# Editing an antibody Fv against a winged helix-turn-helix protein

The target was a winged helix-turn-helix domain-containing protein from *Dysosmobacter*.

Target sequence: GMTHEVSCNGRKVSLTRLEFDLLLMLASHEGQIFSKEELFRAVWGQNCDDTLKVVANTVSNLRKKLTDCGSFIRTTHGGYTFRGKKENDPE

Starting Fv, numbered sequentially along each chain: VH: QVQLVESGGGLVKPGGSLRLSCAASGFTFSDTDMSWVRQAPGKGLEWVGRIRSKSNNYTTDYAAPVKGRFTFSRDDSKNTLYLQMSSLKTEDTALYYCTTYEKTKSGISEELEYWGQGTLVTVSS VL: DIQMTQSPSSLSASVGDRVTITCRASQSISGGVNWYQQKPGKAPKFLIYAADILKGGVPSRFRGSGSGTDFTLTISSLQPEDFATYYCQQVDDDLETFGQGTKVEIK

Modelled complex:
């Protein structure tokens, strides 16, 4: 299946493929700042002269699904960065 | 080195108009969002608004006190940001800074923000 | 619109003191909080972003923390060069509001 699950404090969370890929990109490079444009290109695969809204909406949905752990995805002026707890592994 | 230089400030009567400029160098201007922040004498910082890069269609957002009276524009060929002010009020008296933050594709691990020195606008009878 | 309320408006402290400045958002935010230091006649100096990440070159006595609505800047051992006005700014949404500032004075 295409189900992508991650753990937040022992709780399993099911994500879409795009949400999972976005989280993985951020979490695997903790501390690195990714612009919305960089995230779009890396996760959606192609660029387009595209709206920042697609990335922001995906981050918003991801934060909602992650509940407590959603705060690990930090907003910067330049984009997004991750600072999380060690138990936030994908499964 | 990144440099932002504001100009165009001066004395203007209430109801008047004034256009500020911010000349930029040392970075790829067309890839960045540009913001205005003001500070009335002896007071705190107040965000005025932001104009986004060309790739984000130059969309703008303004703080409520200036919405409808201030208009941002930019000329990427001249690396220049503009603030057109109209219907000026005494409460618009402030030092106006332009600011930006760097966007790169190199995987920046630190947020880089740059501020100009400001240009003073005085709105007084 | 997200409002950022700083407290206190001013404080007096001695060299070596721990100083805490708070910034409260009018609604919960996801950590898009910057902190700035400003000395008279100067542009603001960027200290902290994403609530708790120190900008390079900023002394480790500065620390940001917080989540949700409550964010703090702490100076663990105040130095003479630290008296200044400090501002928080939220960048969590499209309106990037500042707090009103906290003036730190040395006794």
């Amino acid at each position: 299946g295409m189900t992508h699950e991650v753990s937040c404090n022992g709780r399993k969370v099911s994500l879409t493929r795009l949400e999972f890929d976005l989280l993985l990109m951020l979490a695997s490079h903790e501390g690195q700042i990714f612009s919305k444009e960089e995230l779009f290109r890396a996760v959606w695969g192609q660029n387009c002269d595209d709206t920042l809204k697609v990335v922001a909406n995906t981050v918003s949905n991801l934060r909602k699904k992650l509940t407590d752990c959603g705060s690990f995805i930090r907003t910067t002026h330049g984009g997004y960065t991750f600072r999380g707890k060690k138990e936030n592994d994908p499964e | 080195q990144v440099q932002l230089v504001e100009s165009g400030g001066g004395l203007v009567k209430p109801g008047g108009s004034l256009r500020l400029s911010c000349a930029a160098s040392g970075f790829t201007f067309s890839d960045t969002d540009m913001s205005w922040v003001r500070q009335a004498p002896g007071k705190g910082l107040e965000w005025v608004g932001r104009i986004r890069s060309k790739s984000n269609n130059y969309t703008t957002d303004y703080a409520a006190p200036v919405k409808g009276r201030f208009t941002f524009s930019r000329d990427d060929s001249k690396n220049t940001l503009y603030l057109q002010m109209s219907s000026l009020k005494t409460e618009d008296t402030a030092l106006y800074y332009c600011t930006t933050y760097e966007k790169t594709k190199s995987g920046i691990s630190e947020e880089l923000e740059y501020w100009g020195q400001g240009t003073l606008v005085t709105v007084s009878s | 619109d997200i409002q950022m309320t700083q407290s206190p408006s001013s404080l007096s402290a001695s060299v070596g003191d721990r100083v805490t400045i708070t910034c409260r958002a009018s609604q919960s935010i996801s950590g898009g909080v910057n902190w700035y230091q400003q000395k008279p006649g100067k542009a603001p100096k960027f200290l902290i972003y994403a609530a708790d990440i120190l900008k390079g070159g900023v002394p480790s006595r500065f620390r940001g923390s917080g989540s949700g609505t409550d964010f703090t800047l702490t100076i663990s051992s105040l130095q003479p060069e630290d008296f200044a006005t400090y501002y928080c700014q939220q960048v969590d949404d499209d309106l990037e509001t500042f707090g009103q500032g906290t003036k730190v004075e040395i006794k």

All structures and outcomes described here came from computation, and none was measured in an experiment.

## 1. VL S30→Y

VL S30→Y, in CDR-L1, was predicted to bind more tightly than the starting design and became the reference, the design on which further edits were made. Serine had rested against target R63. Tyrosine kept that helix contact, reached target G70 and formed a backbone-to-backbone hydrogen bond with target T75, which also gained a bond from VL D92. The ring probably helped by covering surface that serine could not reach.

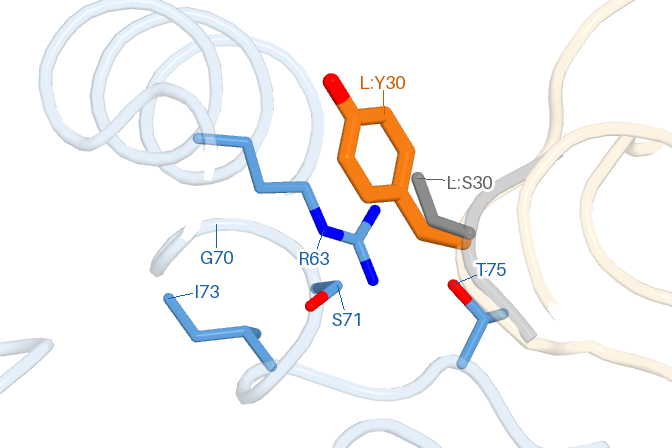
VL S30→Y beside target R63, G70 and T75, with the old side chain gray, the new one orange and target residues blue. These views use one predicted model apiece and draw its polar contacts as dashes; the text follows the consensus of the predictions, so the two can differ.

## 2. VH N56→D/K103→V/E111→L and VL D52→T

Combining VH N56→D/K103→V/E111→L with VL D52→T made binding more likely, by the model, and all four edits were carried forward. In CDR-H2, VH D56 exchanged contacts with target E37 and L52 for a salt bridge to target K36. In CDR-H3, VH V103 gave up a salt bridge with target E37 to lie against target I33 and G78, while VH L111 stayed against target H77 without glutamate's hydrogen bonds. In CDR-L2, VL T52 replaced salt bridges to target R74 and R83 with a hydrogen bond to the former.

VH K105 also gained a salt bridge to target E38. Nonpolar side chains may have suited the target loops beside CDR-H3, but no single edit could be credited.

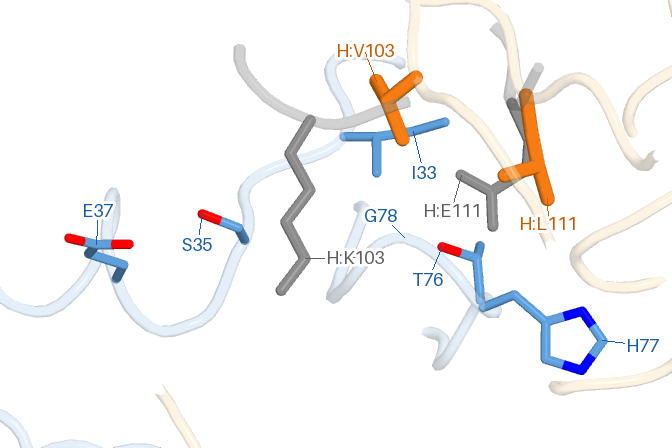
VH K103→V/E111→L among target I33, E37, H77 and G78.

## 3. VH S55→Y/E113→W and VL N34→Q/A51→G

The mutant carrying VH S55→Y/E113→W and VL N34→Q/A51→G was far less likely to bind than the reference, by the model. VH E113 in CDR-H3 had hydrogen-bonded to target H77, whereas the other three residues had only grazed the target. No reliable arrangement of the complex emerged, so crowding by the two new aromatic side chains was only a possible explanation.

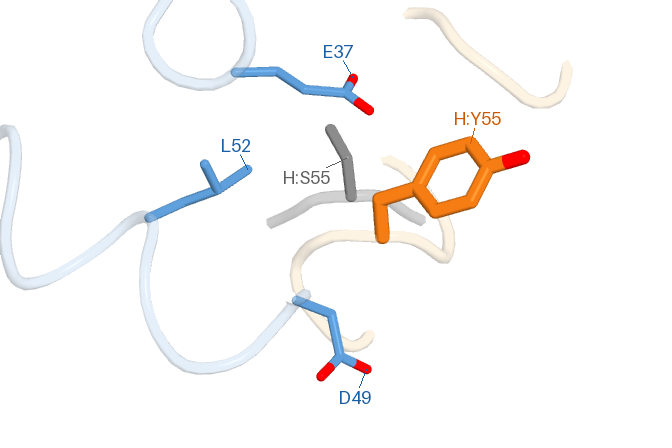
VH S55→Y superimposed on the reference pose, near target E37, D49 and L52.

## 4. VH G107→P

VH G107→P left predicted binding essentially unchanged and was not kept. Neither residue made a lasting contact with the target from this CDR-H3 position. Proline restricts the backbone far more than glycine does, and the loop apparently tolerated the restriction.

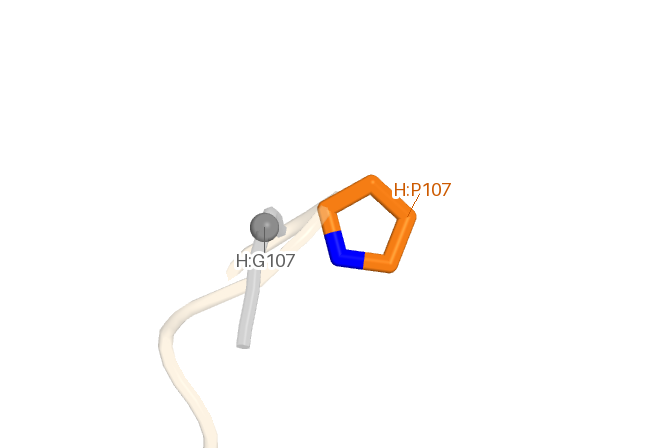
VH G107→P, with no target residue near enough to be drawn.

## 5. VL Y49→K

The framework edit VL Y49→K was predicted to weaken binding greatly. Tyrosine had lain against target I33 and T76, spanning two loops, and the lysine mutant could not be placed with confidence. A flexible, charged side chain was presumably a poor substitute for a broad ring on this partly nonpolar patch. Framework residues can matter as much as the CDRs.

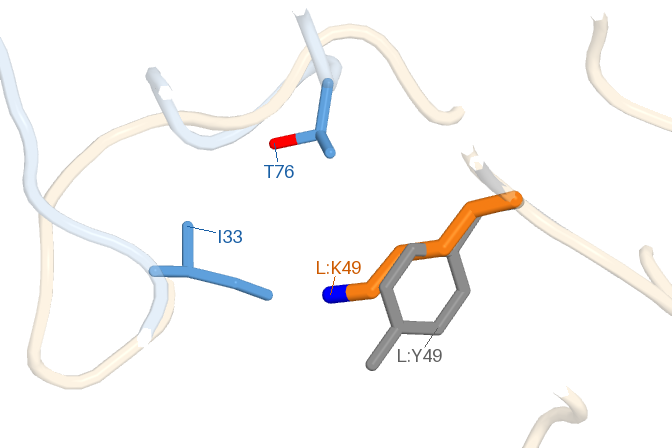
VL Y49→K overlaid on the reference pose, beside target I33 and T76.

## 6. VH S55→R and VL Y30→L/G31→F/G32→K

With VH S55→R and VL Y30→L/G31→F/G32→K, modelled binding became much weaker. In the reference, VL Y30 had covered target R63, G70 and S71, while the two CDR-L1 glycines skimmed the target strand at R74 and T75. Bulky replacements may have obstructed that approach, but the mutant gave no dependable structure in which to check.

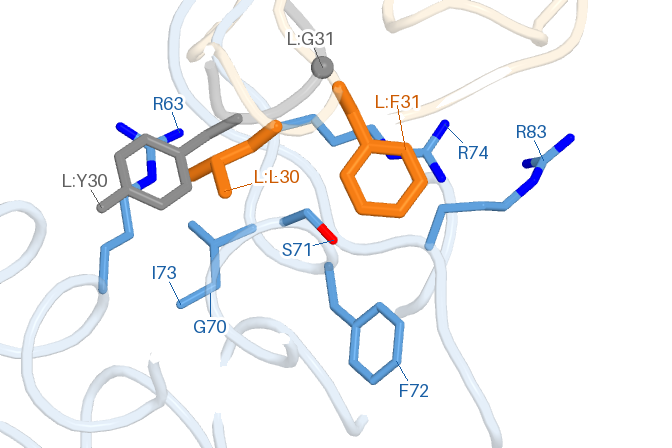
VL Y30→L/G31→F placed on the reference pose, near target R63, G70, S71 and R74.

## 7. VL A51→I

VL A51→I, in CDR-L2, was predicted to bind more weakly than the reference. Both side chains only brushed target R74, so the local contacts did not explain the decline. Farther away, VH D56 lost its salt bridge to target K36, which new hydrogen bonds from VH S55 and S109 may not have offset.

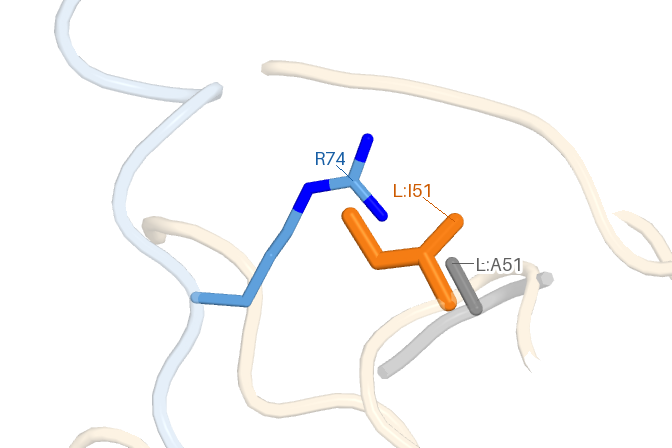
VL A51→I next to target R74.

## 8. VH E113→Q

By the model, VH E113→Q made the Fv less likely to bind. Glutamate had hydrogen-bonded to target H77, whereas glutamine, similar in size but neutral, found no steady partner. VH D33 picked up a bond to that histidine, but VH L111 lost its packing there and the VH D56 salt bridge disappeared. The carboxylate seemed to help hold CDR-H3 against this target loop.

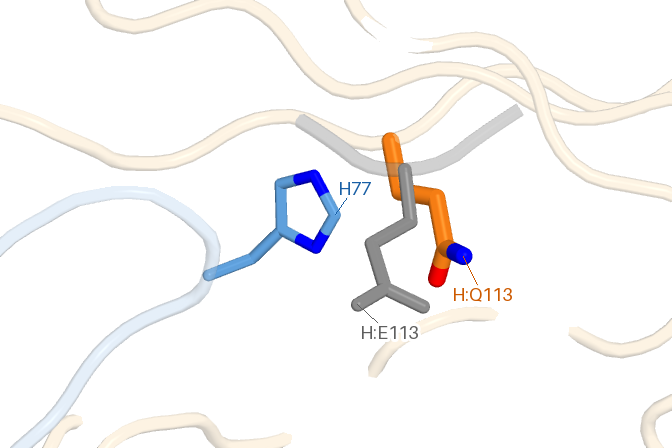
VH E113→Q and target H77.

## 9. VH D56→E/S109→Q

Lengthening two side chains with VH D56→E/S109→Q weakened predicted binding. VH E56 preserved the salt bridge to target K36. In CDR-H3, VH Q109 still touched target Q32 and bonded to the backbone of target I33, but no longer packed against that isoleucine. The shorter residues may have fitted more closely, although their effects could not be separated.

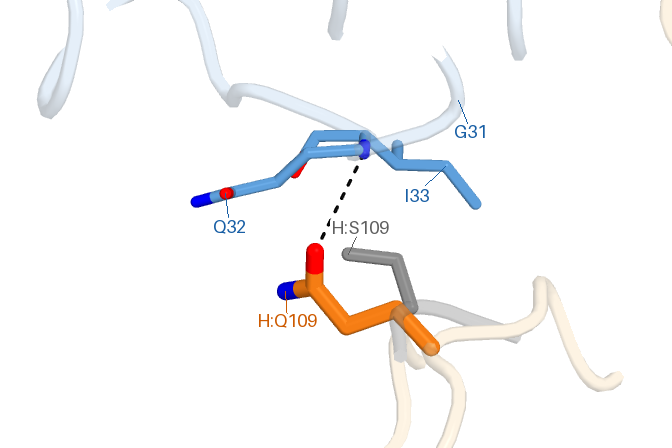
VH S109→Q alongside target G31, Q32 and I33.

## 10. VH T32→V/G107→P

The VH T32→V/G107→P mutant was predicted to bind more tightly and became the new reference. VH position 32, in CDR-H1, had no stable target contact before or after. VH P107 only grazed target Q32, and VH L111 eased away from target H77, so the contacts did not account for the gain. Since the proline alone had made no clear difference, the valine probably contributed, either by itself or together with it.

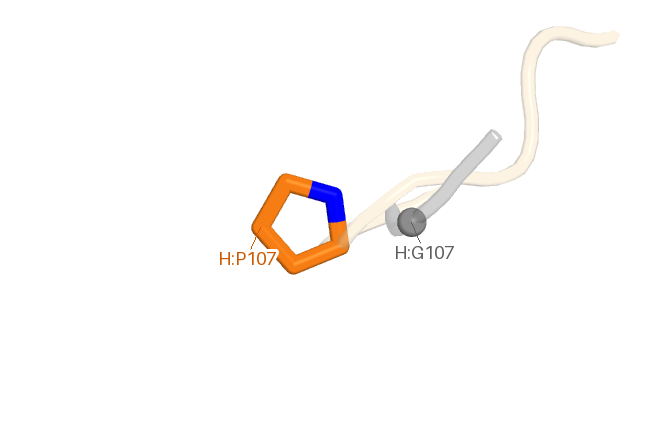
VH G107→P, with no target residue within drawing distance.

## 11. VH L111→K

VH L111→K sharply lowered the modelled likelihood of binding. Leucine had lightly touched target I33, T76, H77 and G78. Lysine pressed against target H77 and hydrogen-bonded to it, yet VH Y101, VH K105 and VL Y49 each lost a contact with these loops. A positive charge here may have unsettled its neighbours at a cost greater than the new bond repaid.

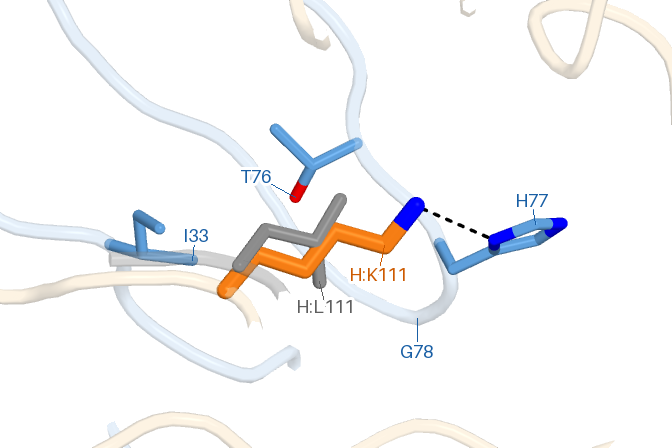
VH L111→K amid target I33, T76, H77 and G78.

## 12. VH S109→H and VL N34→L

Pairing VH S109→H with VL N34→L gave weaker predicted binding. The new histidine still met target Q32 but lost serine's packing against target I33 and its hydrogen bond to that backbone. VL L34, in CDR-L1, made fuller contact with target H77 than asparagine had. As in mutant 9, a larger residue at VH 109 went with less contact at target I33, though a second edit again clouded the cause.

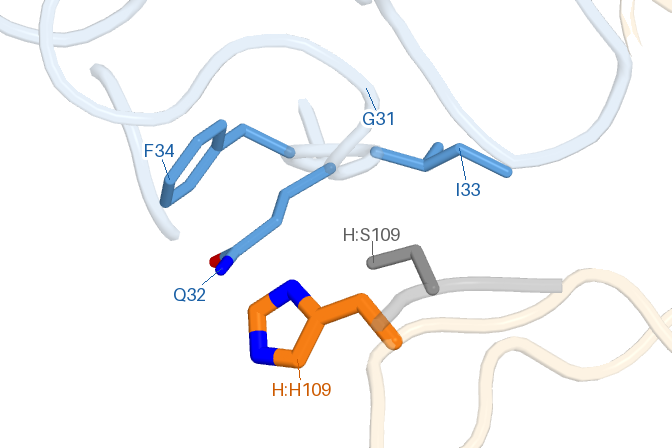
VH S109→H by target G31, Q32, I33 and F34.

## 13. VH S55→L/V103→T/P107→V and VL Y30→L

VH S55→L/V103→T/P107→V with VL Y30→L was predicted to bind far more weakly. VH L55 could not keep serine's hydrogen bond to target E37, while VH T103 stayed on target I33 and VH V107 made only glancing contacts. VL L30 left target G70 to lie against S60 and R63, and its backbone bonded to target R63 and T75.

The Fv shifted, and target K36 paired with VL D94 in place of VH D56. The loss probably reflected this wider rearrangement, which could not be assigned to one edit.

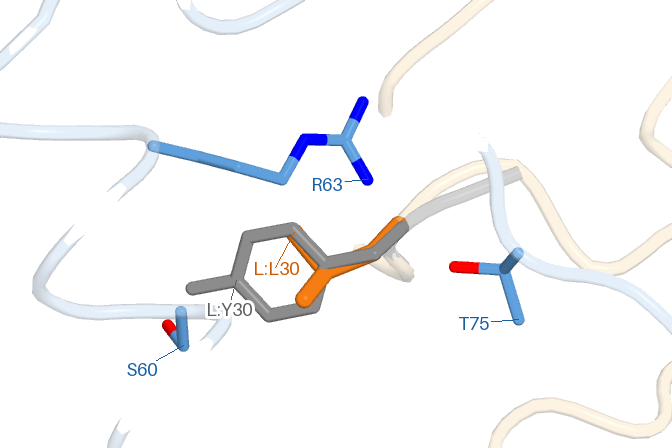
VL Y30→L near target S60, R63 and T75, with the reference superimposed on the mutant's pose.

## 14. VL G32→E

The model made VL G32→E much less likely to bind. Where glycine had scarcely met target T75, glutamate lay against target R74, T75 and T76 and added a hydrogen bond between backbones. However, the bonds from VH E113 to target H77 and from VL D92 to target T75 were lost. Making room for a side chain here seemed to disturb more valuable interactions.

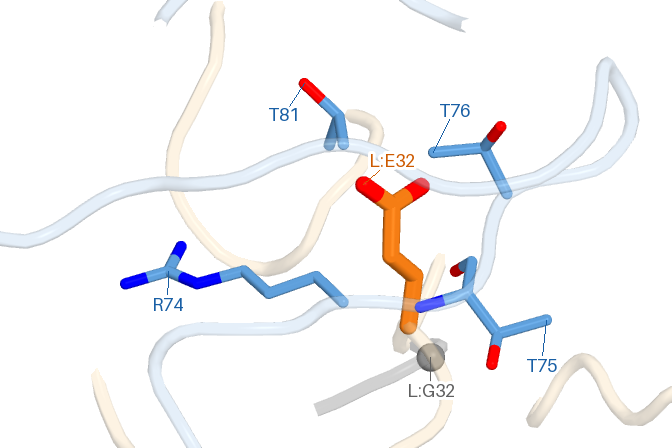
VL G32→E with target R74, T75, T76 and T81.

## 15. VH Y101→S and VL D92→Y

Predicted binding fell steeply with VH Y101→S and VL D92→Y. The CDR-H3 tyrosine had covered target H77 and G78, and the CDR-L3 aspartate had hydrogen-bonded to target T75. The mutant's placement was too uncertain to reveal new contacts. Both edits altered partners of the same target segment, and either might have been responsible.

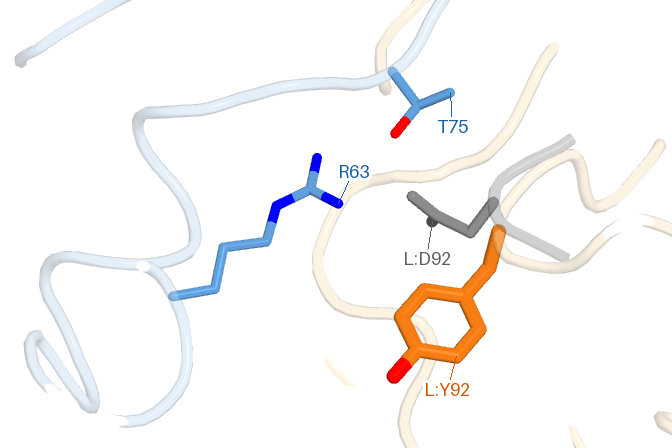
VL D92→Y mapped onto the reference pose, near target R63 and T75.

## 16. VL G32→L/A50→N

VL G32→L/A50→N was expected to bind much more weakly than the reference. The Fv adopted a different orientation, with VL L32 against target R74, T81 and R83. In CDR-L2, VL A50 had nestled against target R74 and bonded to it through the backbone, whereas asparagine bonded to the backbone of target G31. Together with mutant 14, this suggested that small residues suited the approach to the target strand.

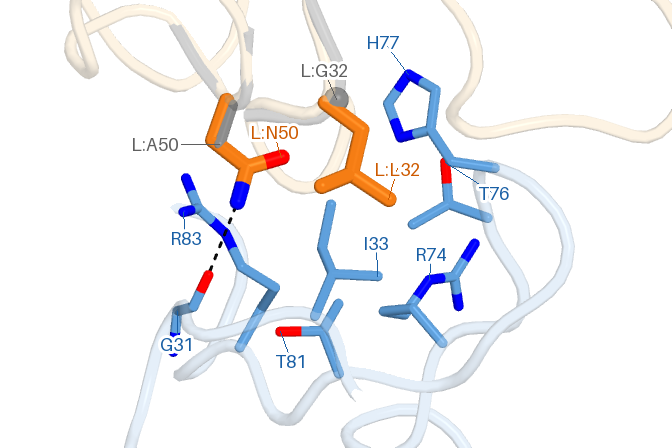
VL G32→L/A50→N near target G31, R74, T81 and R83, with the reference overlaid on the mutant's pose.

## 17. VH R52→L/E113→L and VL Y30→K/V91→A

Together, VH R52→L/E113→L and VL Y30→K/V91→A made binding far less likely, by the model. No trustworthy complex was obtained. Replacing VH R52 removed a positive charge near target K36, but VL K30 introduced one where tyrosine had touched target R63. The other edits removed the carboxylate bonded to target H77 and shortened a CDR-L3 valine that had contacted target T76 and H77. Any relief of repulsion was presumably outweighed.

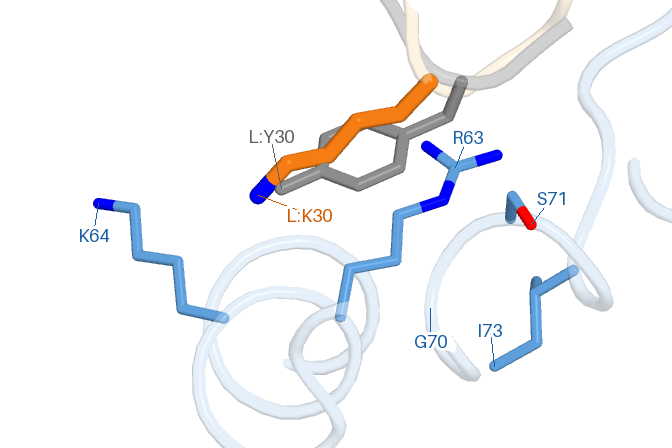
VL Y30→K set on the reference pose, beside target R63, K64 and G70.

## 18. VH R52→D/V103→Y/K105→L and VL E96→S

Much weaker binding was predicted for VH R52→D/V103→Y/K105→L with VL E96→S, and the mutant could not be positioned reliably. VH K105 had engaged target E38 and the backbone of target I33, and VL E96 in CDR-L3 had hydrogen-bonded to target H77. Losing those side chains, or crowding target I33 with VH Y103, may have masked any benefit from an acid near target K36.

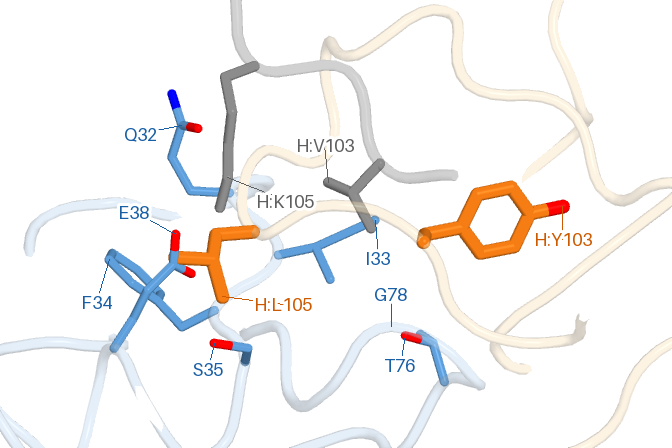
VH V103→Y/K105→L superimposed on the reference pose, near target I33, E38 and G78.

## The final design and what the target favored

Mutant 10 was the best design overall and was predicted to bind far more tightly than the start, with a confidently modelled interface. It carried VH T32→V/N56→D/K103→V/G107→P/E111→L and VL S30→Y/D52→T.

Final sequence: VH: QVQLVESGGGLVKPGGSLRLSCAASGFTFSDVDMSWVRQAPGKGLEWVGRIRSKSDNYTTDYAAPVKGRFTFSRDDSKNTLYLQMSSLKTEDTALYYCTTYEVTKSPISELLEYWGQGTLVTVSS VL: DIQMTQSPSSLSASVGDRVTITCRASQSIYGGVNWYQQKPGKAPKFLIYAATILKGGVPSRFRGSGSGTDFTLTISSLQPEDFATYYCQQVDDDLETFGQGTKVEIK

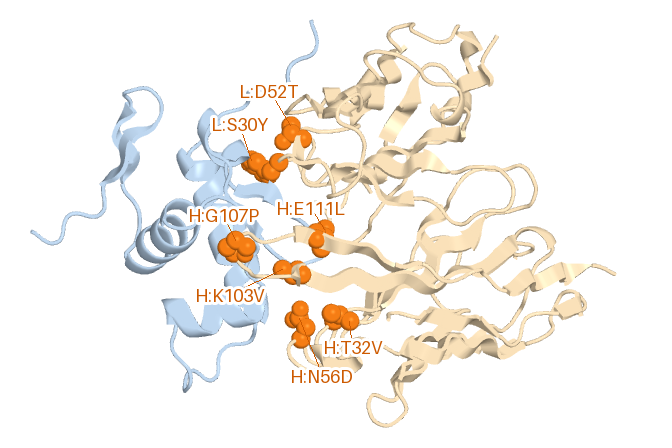
The whole final complex, with the target pale blue, the binder pale orange and side chains that differ from the start as orange spheres.

The predictions favored a binder that surrounded the target segment from R74 to G78. VH Y101 and VL V91 supplied aromatic and nonpolar packing, while the acids VH E113, VL E96 and VL D92 hydrogen-bonded to target H77 or T75. Single edits gave the clearest support to glutamate at VH 113 and to tyrosines at VL 30, against target R63 and G70, and VL 49, against target I33 and T76.

Along target Q32 to E38, the favored design used a compact nonpolar VH V103, small hydrogen-bonding serines at VH 55 and 109, and complementary charges, with VH D56 facing target K36 and VH K105 facing target E38. These preferences were less certain because they came from combined edits, as did the benefit of VH V32 with P107.

The predictions argued against lysine at VH 111 or VL 49 and against enlarging VL G32 or A51 beside the target strand. They favored preserving the surrounding interactions over adding contacts at one residue at its neighbours' expense.